# Mutating an antibody Fv against a bacterial DUF493 protein

The starting design is an antibody Fv, a heavy-chain and a light-chain variable domain, set against a bacterial DUF493 domain-containing protein. The complexes described here are computer models, and every binding outcome is a prediction drawn from them, not a measurement.

Target sequence: MIDTEFRSEERFARLSIAYDTAEEKECVSSHVDSIIAKYARKPEEIYTTKVANGKEVLVIEYHDCDRQTGDIFEEIMKSLNITCCS

Starting design: VH: QVQLVQSGAEVKKPGASVKVSCKASGYNFTDYPMHWVRQAPGQGLEWMGETTSVPSMITYNEKFKGKATMTRDTSTSTAYMELSSLRSEDTAVYYCTILPGLDNPFNYWGQGTLVTVSS VL: DIVMTQTPLSLSVTPGQPASISCRSSQSVVNSNGNTLLEWYLQKPGQSPKLLIYKVSNRYSGVPDRFSGSGSGTGFTLKISRVEAEDVGVYYCFQSTFYPLTFGGGTKLEIK

Computed backbone of the complex, before any changes:
């Protein structure tokens, strides 16, 4: 199951995408990379980590309050919901 | 023929809550964010926040965090804004609106909902 | 927050004469990609706001060509080449490039 968490603060926006399987990881990574590549504005941070329950999470951070960052994250979440969750 | 039709005027006492609705028609509801803007009597416009078709993705103006809760129901094409712990300074007209983005020039406003908070 | 300051606060214009409204932001409203989401709205008495100009200088559909917008960085101007009675109301500039999105304080236009 793919789960997402969006967090917006004055100087950063973060999207965290949790997944369970290697197939989900590949789907998430592929779509995130494809979408980010479309934009000149690149994230300051993109990395994987593990959270307390042992799940692997892909984390994407932009360090600004640019409205365009919200549009990029919305596109990512919509794409994952259509492609990786079906 | 895009329309944003808001719920009717409300009169509330301090401490109460109110939930304003905004029913959208004439476009695919999930294609555009919905914004909320307030206007206190005789005052200017103030942006309150933005919802998207992704339920967890909401951006509030910090001034209204804890006061406003913005939600959507895609099955009815309706956006909602709930104001809690109402005070007299929350008296205002509240608008739902679709604002222009980078690639879309679309702009539509609801007719506004007057919320009056008085003892 | 980016503060949008409009001048004048009000103006009274003879029909057929030009009008100019200024909007200045407390910091740049241009993002790292060069995009400037700067808009002008007119709110006529008793009505919802209506978009006139988006992205600094583009007229919204149905807006007469007597309205024009210009500016860059922190300084923006709305011009009305020939004011008409239907132009009465309050004009707001609005930056929607950066969160939180912020309006100017408004400029009331009247006919004298």
């Amino acid at each position: 199951m793919i789960d997402t968490e969006f967090r917006s603060e004055e100087r950063f926006a973060r999207l965290s995408i949790a997944y369970d399987t290697a197939e989900e990881k590949e789907c998430v990574s592929s779509h995130v990379d494809s979408i980010i590549a479309k934009y000149a504005r690149k994230p300051e941070e993109i990395y994987t980590t593990k959270v307390a329950n042992g799940k692997e999470v892909l984390v994407i951070e932009y360090h600004d309050c640019d409205r365009q960052t919200g549009d990029i994250f919305e596109e990512i979440m919509k794409s994952l919901n259509i492609t990786c969750c079906s | 023929q895009v329309q944003l039709v808001q719920s009717g005027a409300e009169v509330k006492k301090p401490g109460a809550s109110v939930k304003v609705s905004c029913k959208a028609s004439g476009y695919n509801f999930t294609d555009y964010p919905m914004h909320w803007v307030r206007q206190a009597p005789g005052q200017g416009l103030e942006w309150m926040g933005e919802t998207t078709s992704v339920p967890s993705m909401i951006t509030y103006n910090e001034k209204f965090k804890g006061k406003a809760t913005m939600t959507r129901d895609t099955s009815t094409s309706t956006a909602y804004m709930e104001l809690s712990s109402l005070r007299s300074e929350d008296t205002a007209v509240y608008y739902c609106t679709i604002l222009p983005g980078l690639d879309n020039p679309f702009n539509y406003w609801g007719q506004g909902t007057l919320v009056t908070v008085s003892s | 927050d980016i503060v949008m300051t409009q001048t004048p606060l009000s103006l009274s214009v003879t029909p057929g004469q030009p009008a100019s409204i200024s909007c200045r932001s407390s910091q740049s409203v241009v993002n790292s990609n060069g995009n400037t989401l700067l808009e002008w709205y007119l709110q006529k008495p008793g009505q919802s706001p209506k978009l006139l100009i988006y992205k600094v200088s583009n007229r919204y559909s149905g807006v007469p060509d007597r309205f024009s917008g210009s500016g860059s960085g922190t300084g923006f101007t709305l011009k009305i080449s020939r004011v008409e009675a239907e132009d009465v109301g309050v004009y707001y500039c609005f930056q929607s490039t950066f969160y939180p999105l912020t309006f100017g304080g408004g400029t009331k236009l009247e006919i004298k």

Residues are numbered sequentially along each chain, not by an antibody numbering scheme. The Fv lies along a helical stretch of the target, from R67 to K78, and over the loop leading into it. Light-chain CDR-L3 follows that loop, with T97 and Y99 making backbone-to-backbone hydrogen bonds to target R67 and C65, and F98 resting against C65 and D66. Light-chain S96 and the backbone of heavy-chain P100 also hydrogen-bond to R67, while light-chain N31 and N33 bond to target D66 and Q68, respectively.

Farther along the helix, heavy-chain M57 lies across target F6, G70, F73, E74 and M77. Nearby, heavy-chain V54 touches M77 and heavy-chain S53 hydrogen-bonds to K78.

Each mutant is made from, and compared with, the reference, meaning the best design up to that point. The starting design is the first reference.

## Light-chain L101F

The L101F mutant ranks level with the reference. Leucine at this CDR-L3 position leans against target R67, and phenylalanine does the same. Either an aliphatic or an aromatic group can lie alongside an arginine side chain, and the larger ring finds no new partner. Leucine stays.

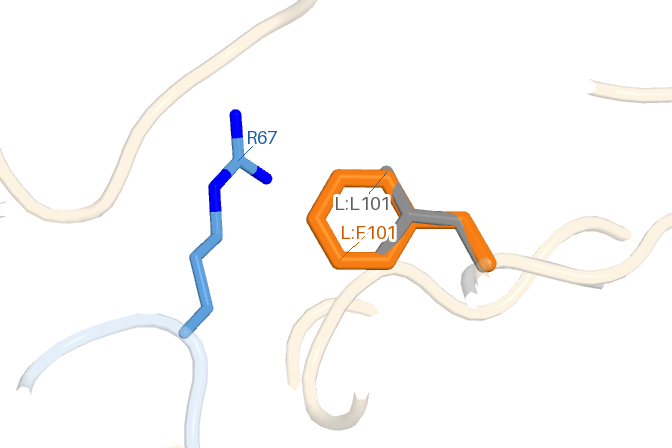
Light-chain L101F beside target R67, with the old side chain in gray, the new one in orange and the target's residues in blue. These views use one predicted model apiece and draw its polar contacts as dashes; the text counts only contacts that most of the models share.

## Light-chain Y99H

Predicted affinity holds steady with Y99H. The tyrosine in CDR-L3 covers target C65, D66 and R67. The smaller histidine keeps only R67 of these side-chain contacts, and light-chain L101 loses touch with that arginine. The backbone hydrogen bond to C65 survives, however, which suggests that the path of the main chain matters more here than the reach of the ring. The reference keeps tyrosine.

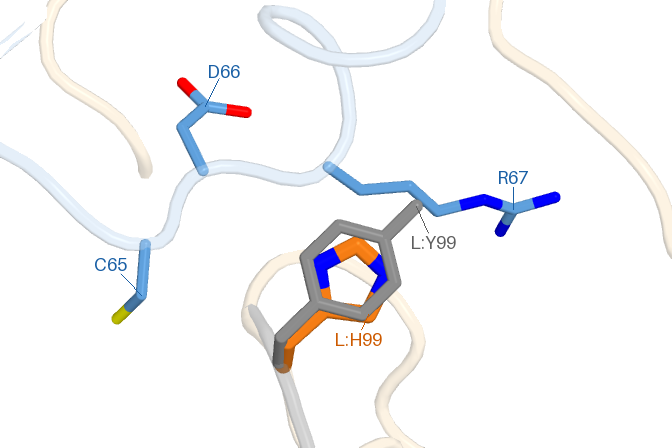
Light-chain Y99H with target C65, D66 and R67.

## Heavy-chain L102P

Proline at this CDR-H3 position leaves the ranking essentially unchanged. The leucine rests against target Q68, whereas the compact proline makes no lasting contact, and light-chain L37 and L101 both come away from target R67. These nonpolar contacts with polar side chains appear to contribute little. The mutation is not carried forward.

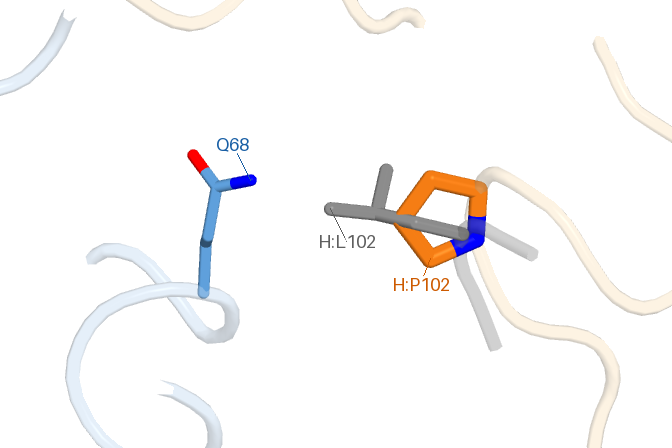
Heavy-chain L102P near target Q68.

## Heavy-chain V54G

Predicted affinity falls with V54G. In the reference, this CDR-H2 valine meets target M77, a natural pairing of nonpolar side chains. The mutant cannot be placed reliably on the target, so its contacts offer no explanation. Glycine removes the side chain and frees the backbone, and either lost hydrophobic contact or a looser loop could be responsible. Valine is retained.

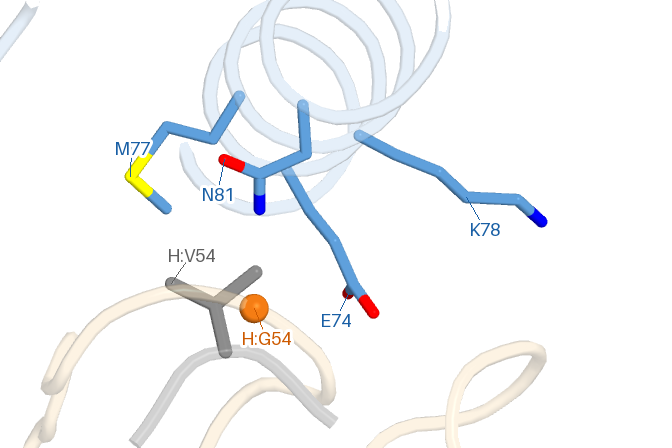
Heavy-chain V54G with target E74, M77, K78 and N81.

## Heavy-chain L99V

The L99V mutant ranks neither better nor worse. Leucine in this part of CDR-H3 only grazes target R67, as does the shorter valine, so there is little direct interaction to alter. Heavy-chain L102 loses its contact with target Q68, again at no evident cost. The reference is unchanged.

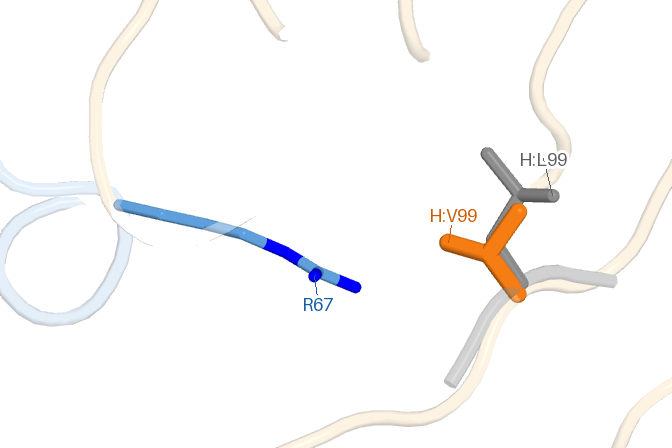
Heavy-chain L99V near target R67.

## Heavy-chain P33H

With P33H, the design ranks better. Proline in CDR-H1 has no persistent contact with the target, but histidine reaches E74 on the helix, lying against it and forming a hydrogen bond. An imidazole ring can donate a hydrogen bond to a carboxylate, which proline cannot, and this new pairing is the likely source of the gain. Light-chain L37 lets go of target R67 along the way. The mutant becomes the reference.

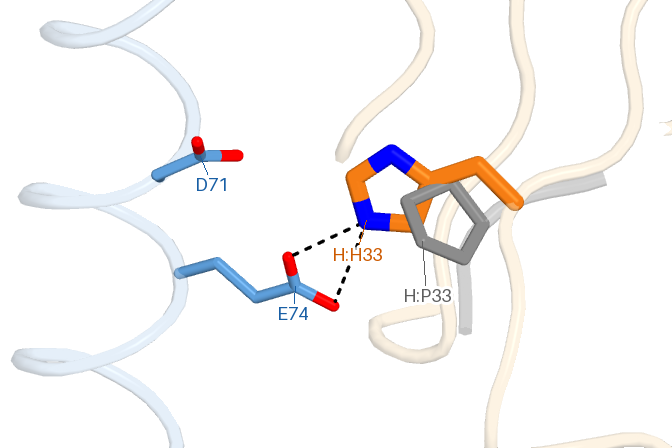
Heavy-chain P33H with target D71 and E74.

## Heavy-chain V54L

Leucine in place of this valine makes no appreciable difference to predicted affinity. It keeps the contact with target M77 and extends to E74, but neighboring heavy-chain S53 loses its hydrogen bonds to E74 and K78. On the light chain, N31 gains a hydrogen bond to target Q68 and Y99 a contact with D66, so gains and losses may cancel. Taken with the glycine mutant, this suggests that position 54 benefits from a nonpolar side chain and that valine is large enough. It remains valine.

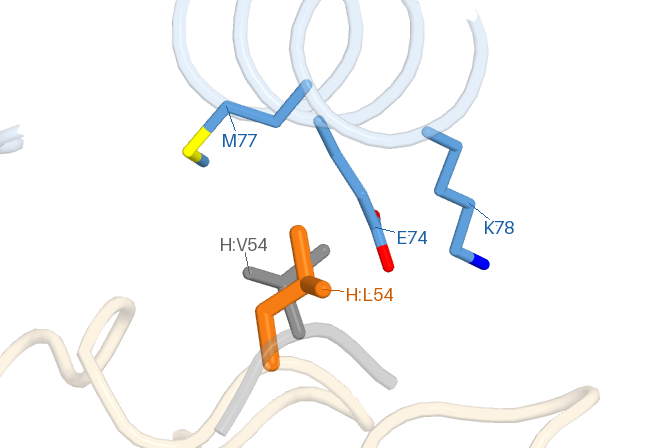
Heavy-chain V54L with target E74, M77 and K78.

## Light-chain S96E

The S96E mutant ranks worse than the reference. This CDR-L3 serine hydrogen-bonds to target R67 through both its backbone and its hydroxyl. Glutamate replaces those bonds with a salt bridge, and heavy-chain E50 forms another to the same arginine. At the same time, heavy-chain P100 loses its backbone bond to R67, and heavy-chain L102 leaves target Q68.

The charges are complementary, yet the longer side chain seems to disturb a close-fitting arrangement of hydrogen bonds that is worth more than the ion pairs. Serine stays.

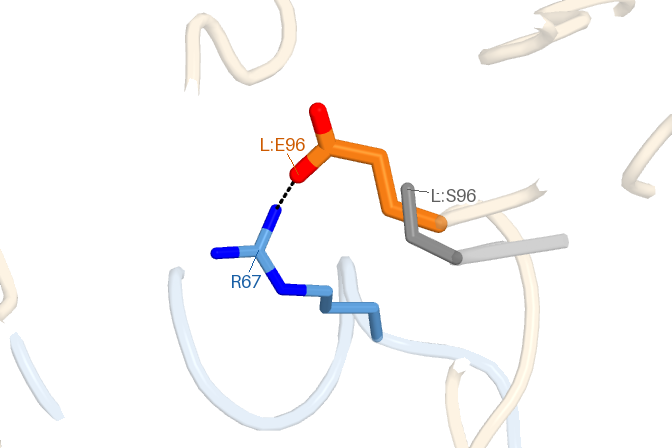
Light-chain S96E beside target R67.

## Light-chain Y99F

Removing the tyrosine hydroxyl has no clear effect on the ranking. Phenylalanine keeps the backbone hydrogen bond to target C65 and lies against C65 and R67, just as tyrosine does in the current reference. Elsewhere, heavy-chain M57 slips off target F73. As with histidine, a different ring is tolerated while the backbone pairing persists. The mutation is set aside.

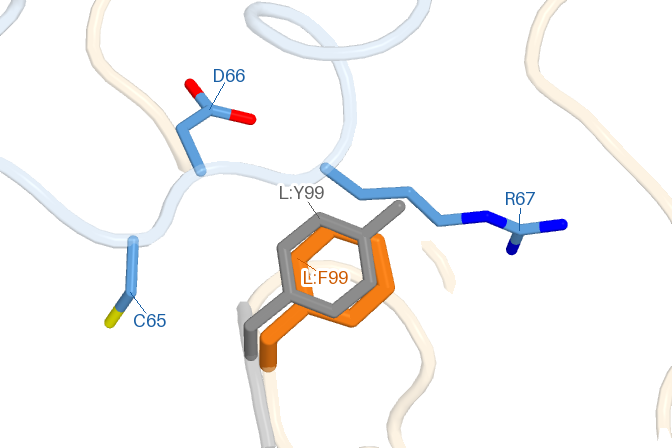
Light-chain Y99F with target C65, D66 and R67.

## Heavy-chain S53G

For S53G, predicted affinity is about that of the reference. The CDR-H2 serine now bonds to target E74 and K78 through its hydroxyl, and to E74 through its backbone. Glycine preserves only the backbone bond, and heavy-chain M57 loses contact with target F73. The hydroxyl appears dispensable, perhaps because water can satisfy these charged partners nearly as well. The reference keeps serine.

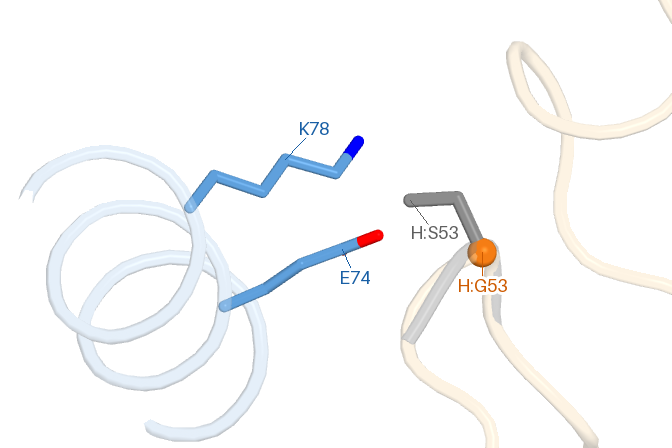
Heavy-chain S53G with target E74 and K78.

## Heavy-chain T52R

Predicted affinity rises when this CDR-H2 threonine becomes arginine. Threonine simply rests against target E74. Arginine lies over G70 and E74, forms salt bridges with D71 and E74, and hydrogen-bonds to the backbone of R67. Target D71 and E74 sit about a helical turn apart, so a long, positively charged side chain can engage both, which plausibly outweighs its closeness to the positive charge of R67.

Other contacts shift too. Heavy-chain E50 gains a salt bridge to target R67, light-chain N31 bonds to Q68, and light-chain N33 bonds to the backbone of A40, while light-chain L101 leaves R67. This mutant, carrying P33H + T52R, becomes the reference.

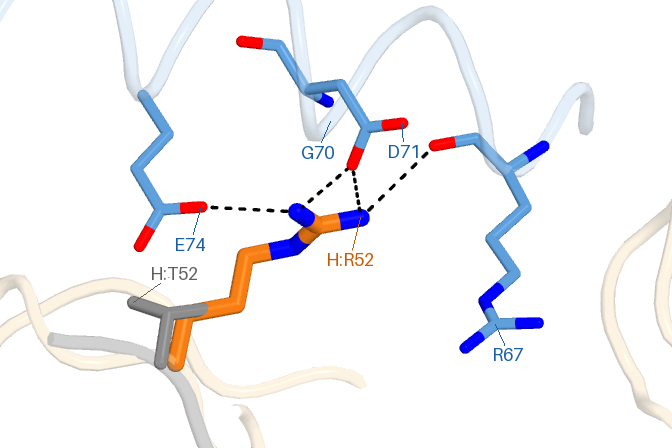
Heavy-chain T52R with target R67, G70, D71 and E74.

## Light-chain S96R

Arginine at light-chain position 96 makes the design rank worse. The serine's hydrogen bonds to target R67 disappear, leaving one positive charge next to another. Heavy-chain P100 loses its backbone bond to R67, heavy-chain L102 its contact with target Q68, and light-chain N31 its bond to target D66, although light-chain L101 returns to R67.

Repulsion may contribute, but glutamate also lowers predicted affinity here. Both long side chains break the same bonds from positions 96 and 100, so the shared problem is probably size and geometry. Serine is retained.

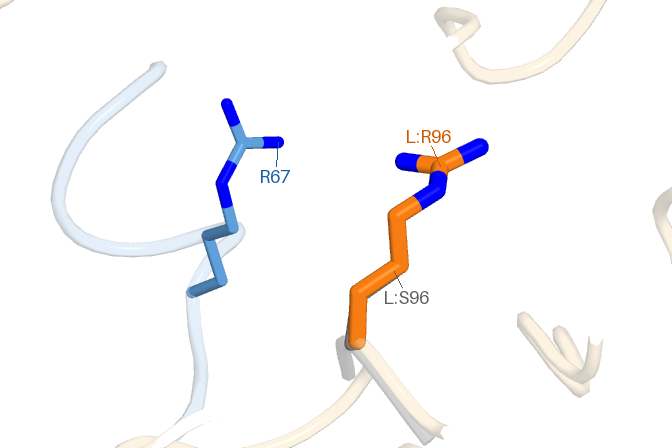
Light-chain S96R beside target R67.

## Light-chain T36I

The ranking does not move appreciably with T36I. Neither threonine nor isoleucine at this CDR-L1 position keeps up any contact with the target, so the added nonpolar surface has no partner across the interface. Threonine stays.

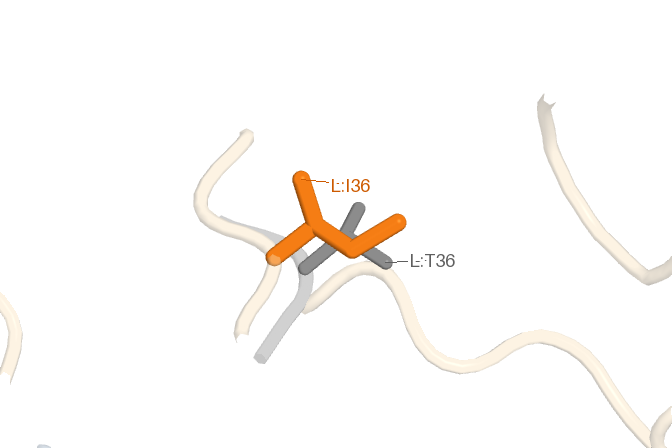
Light-chain T36I, with no target residue close enough to be drawn.

## Heavy-chain E50F

The E50F mutant is on a par with the reference. The CDR-H2 glutamate forms a salt bridge with target R67, and phenylalanine gives this up without establishing a contact of its own. Heavy-chain R52 is no longer close to the positive charge of R67, while heavy-chain E62 comes near the negative charge of target E10. These shifts may offset one another, but the salt bridge does not seem essential. Glutamate is kept.

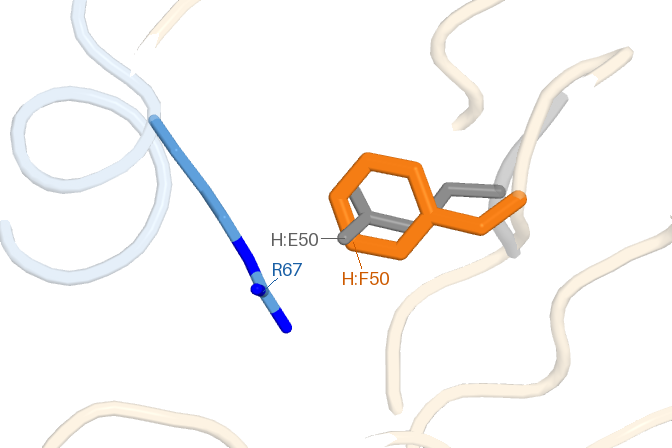
Heavy-chain E50F near target R67.

## Light-chain S32Q

Glutamine at this CDR-L1 position neither raises nor lowers predicted affinity to any clear degree. The serine hydrogen-bonds to R41, in a target loop away from the helix. Glutamine maintains a hydrogen bond and also lies against the arginine, but the extra contact seems to add little. The mutation is not adopted.

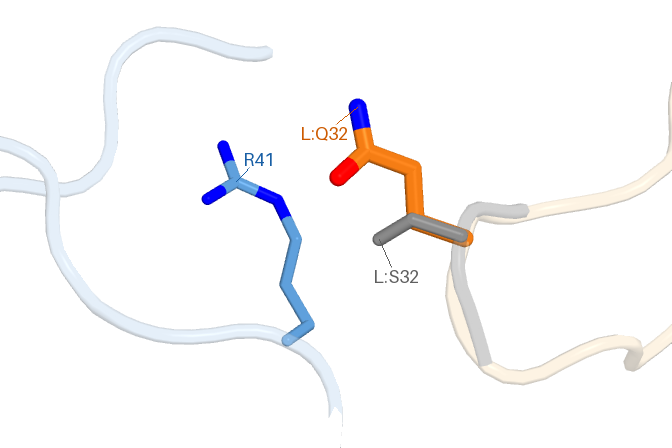
Light-chain S32Q beside target R41.

## Light-chain S32D

The S32D mutant ranks alongside the reference. Aspartate sits against target R41 and turns the serine's hydrogen bond into a salt bridge, and light-chain N33 gains a contact with target Y39. Serine, glutamine and aspartate thus fare alike, possibly because bonds to a flexible loop arginine gain little over hydration. Serine remains.

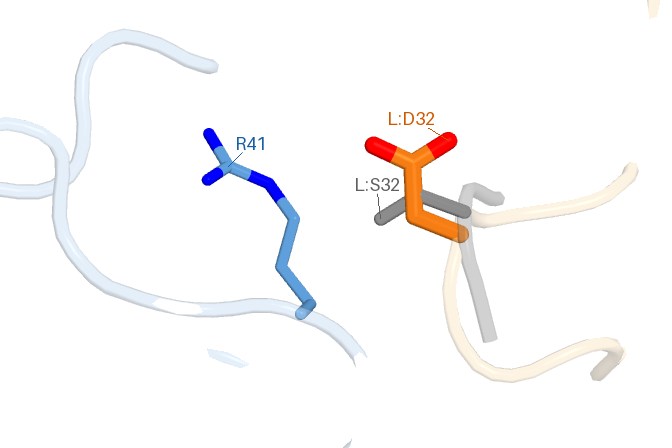
Light-chain S32D beside target R41.

## The resulting design

The best design overall carries heavy-chain P33H + T52R. It ranks far better than the start, although its modeled interface is only moderately certain. Each mutation improves the ranking at its own step, with T52R tested only in the presence of P33H.

Final design: VH: QVQLVQSGAEVKKPGASVKVSCKASGYNFTDYHMHWVRQAPGQGLEWMGETRSVPSMITYNEKFKGKATMTRDTSTSTAYMELSSLRSEDTAVYYCTILPGLDNPFNYWGQGTLVTVSS VL: DIVMTQTPLSLSVTPGQPASISCRSSQSVVNSNGNTLLEWYLQKPGQSPKLLIYKVSNRYSGVPDRFSGSGSGTGFTLKISRVEAEDVGVYYCFQSTFYPLTFGGGTKLEIK

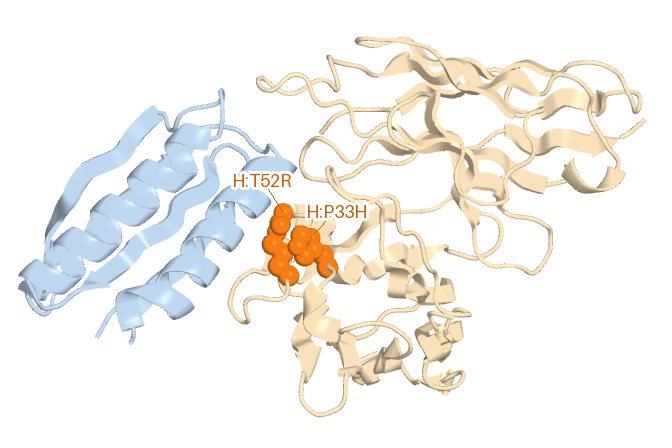
The whole final complex, with the target in pale blue, the binder in pale orange and the side chains that differ from the start as orange spheres.

## What the target asks of a binder

The predictions favor hydrogen-bond donors and positive charge facing the acidic side of the target helix: histidine at heavy-chain 33 for E74, and arginine at heavy-chain 52 for D71 and E74. Beside target M77, they favor a nonpolar side chain such as valine or leucine at heavy-chain 54, and disfavor glycine. Heavy-chain M57 covers the adjoining patch around target F6 and F73, though it is never varied.

Target R67 appears to need a precise fit more than an opposite charge. The models favor a small serine at light-chain 96, with the backbone bonds from heavy-chain P100 and light-chain T97 and Y99 to target R67 and C65 left in place. Long charged side chains of either sign are best avoided at position 96. Changing the ring at light-chain 99, enlarging light-chain 101 or adding contact with target R41 brings no predicted benefit.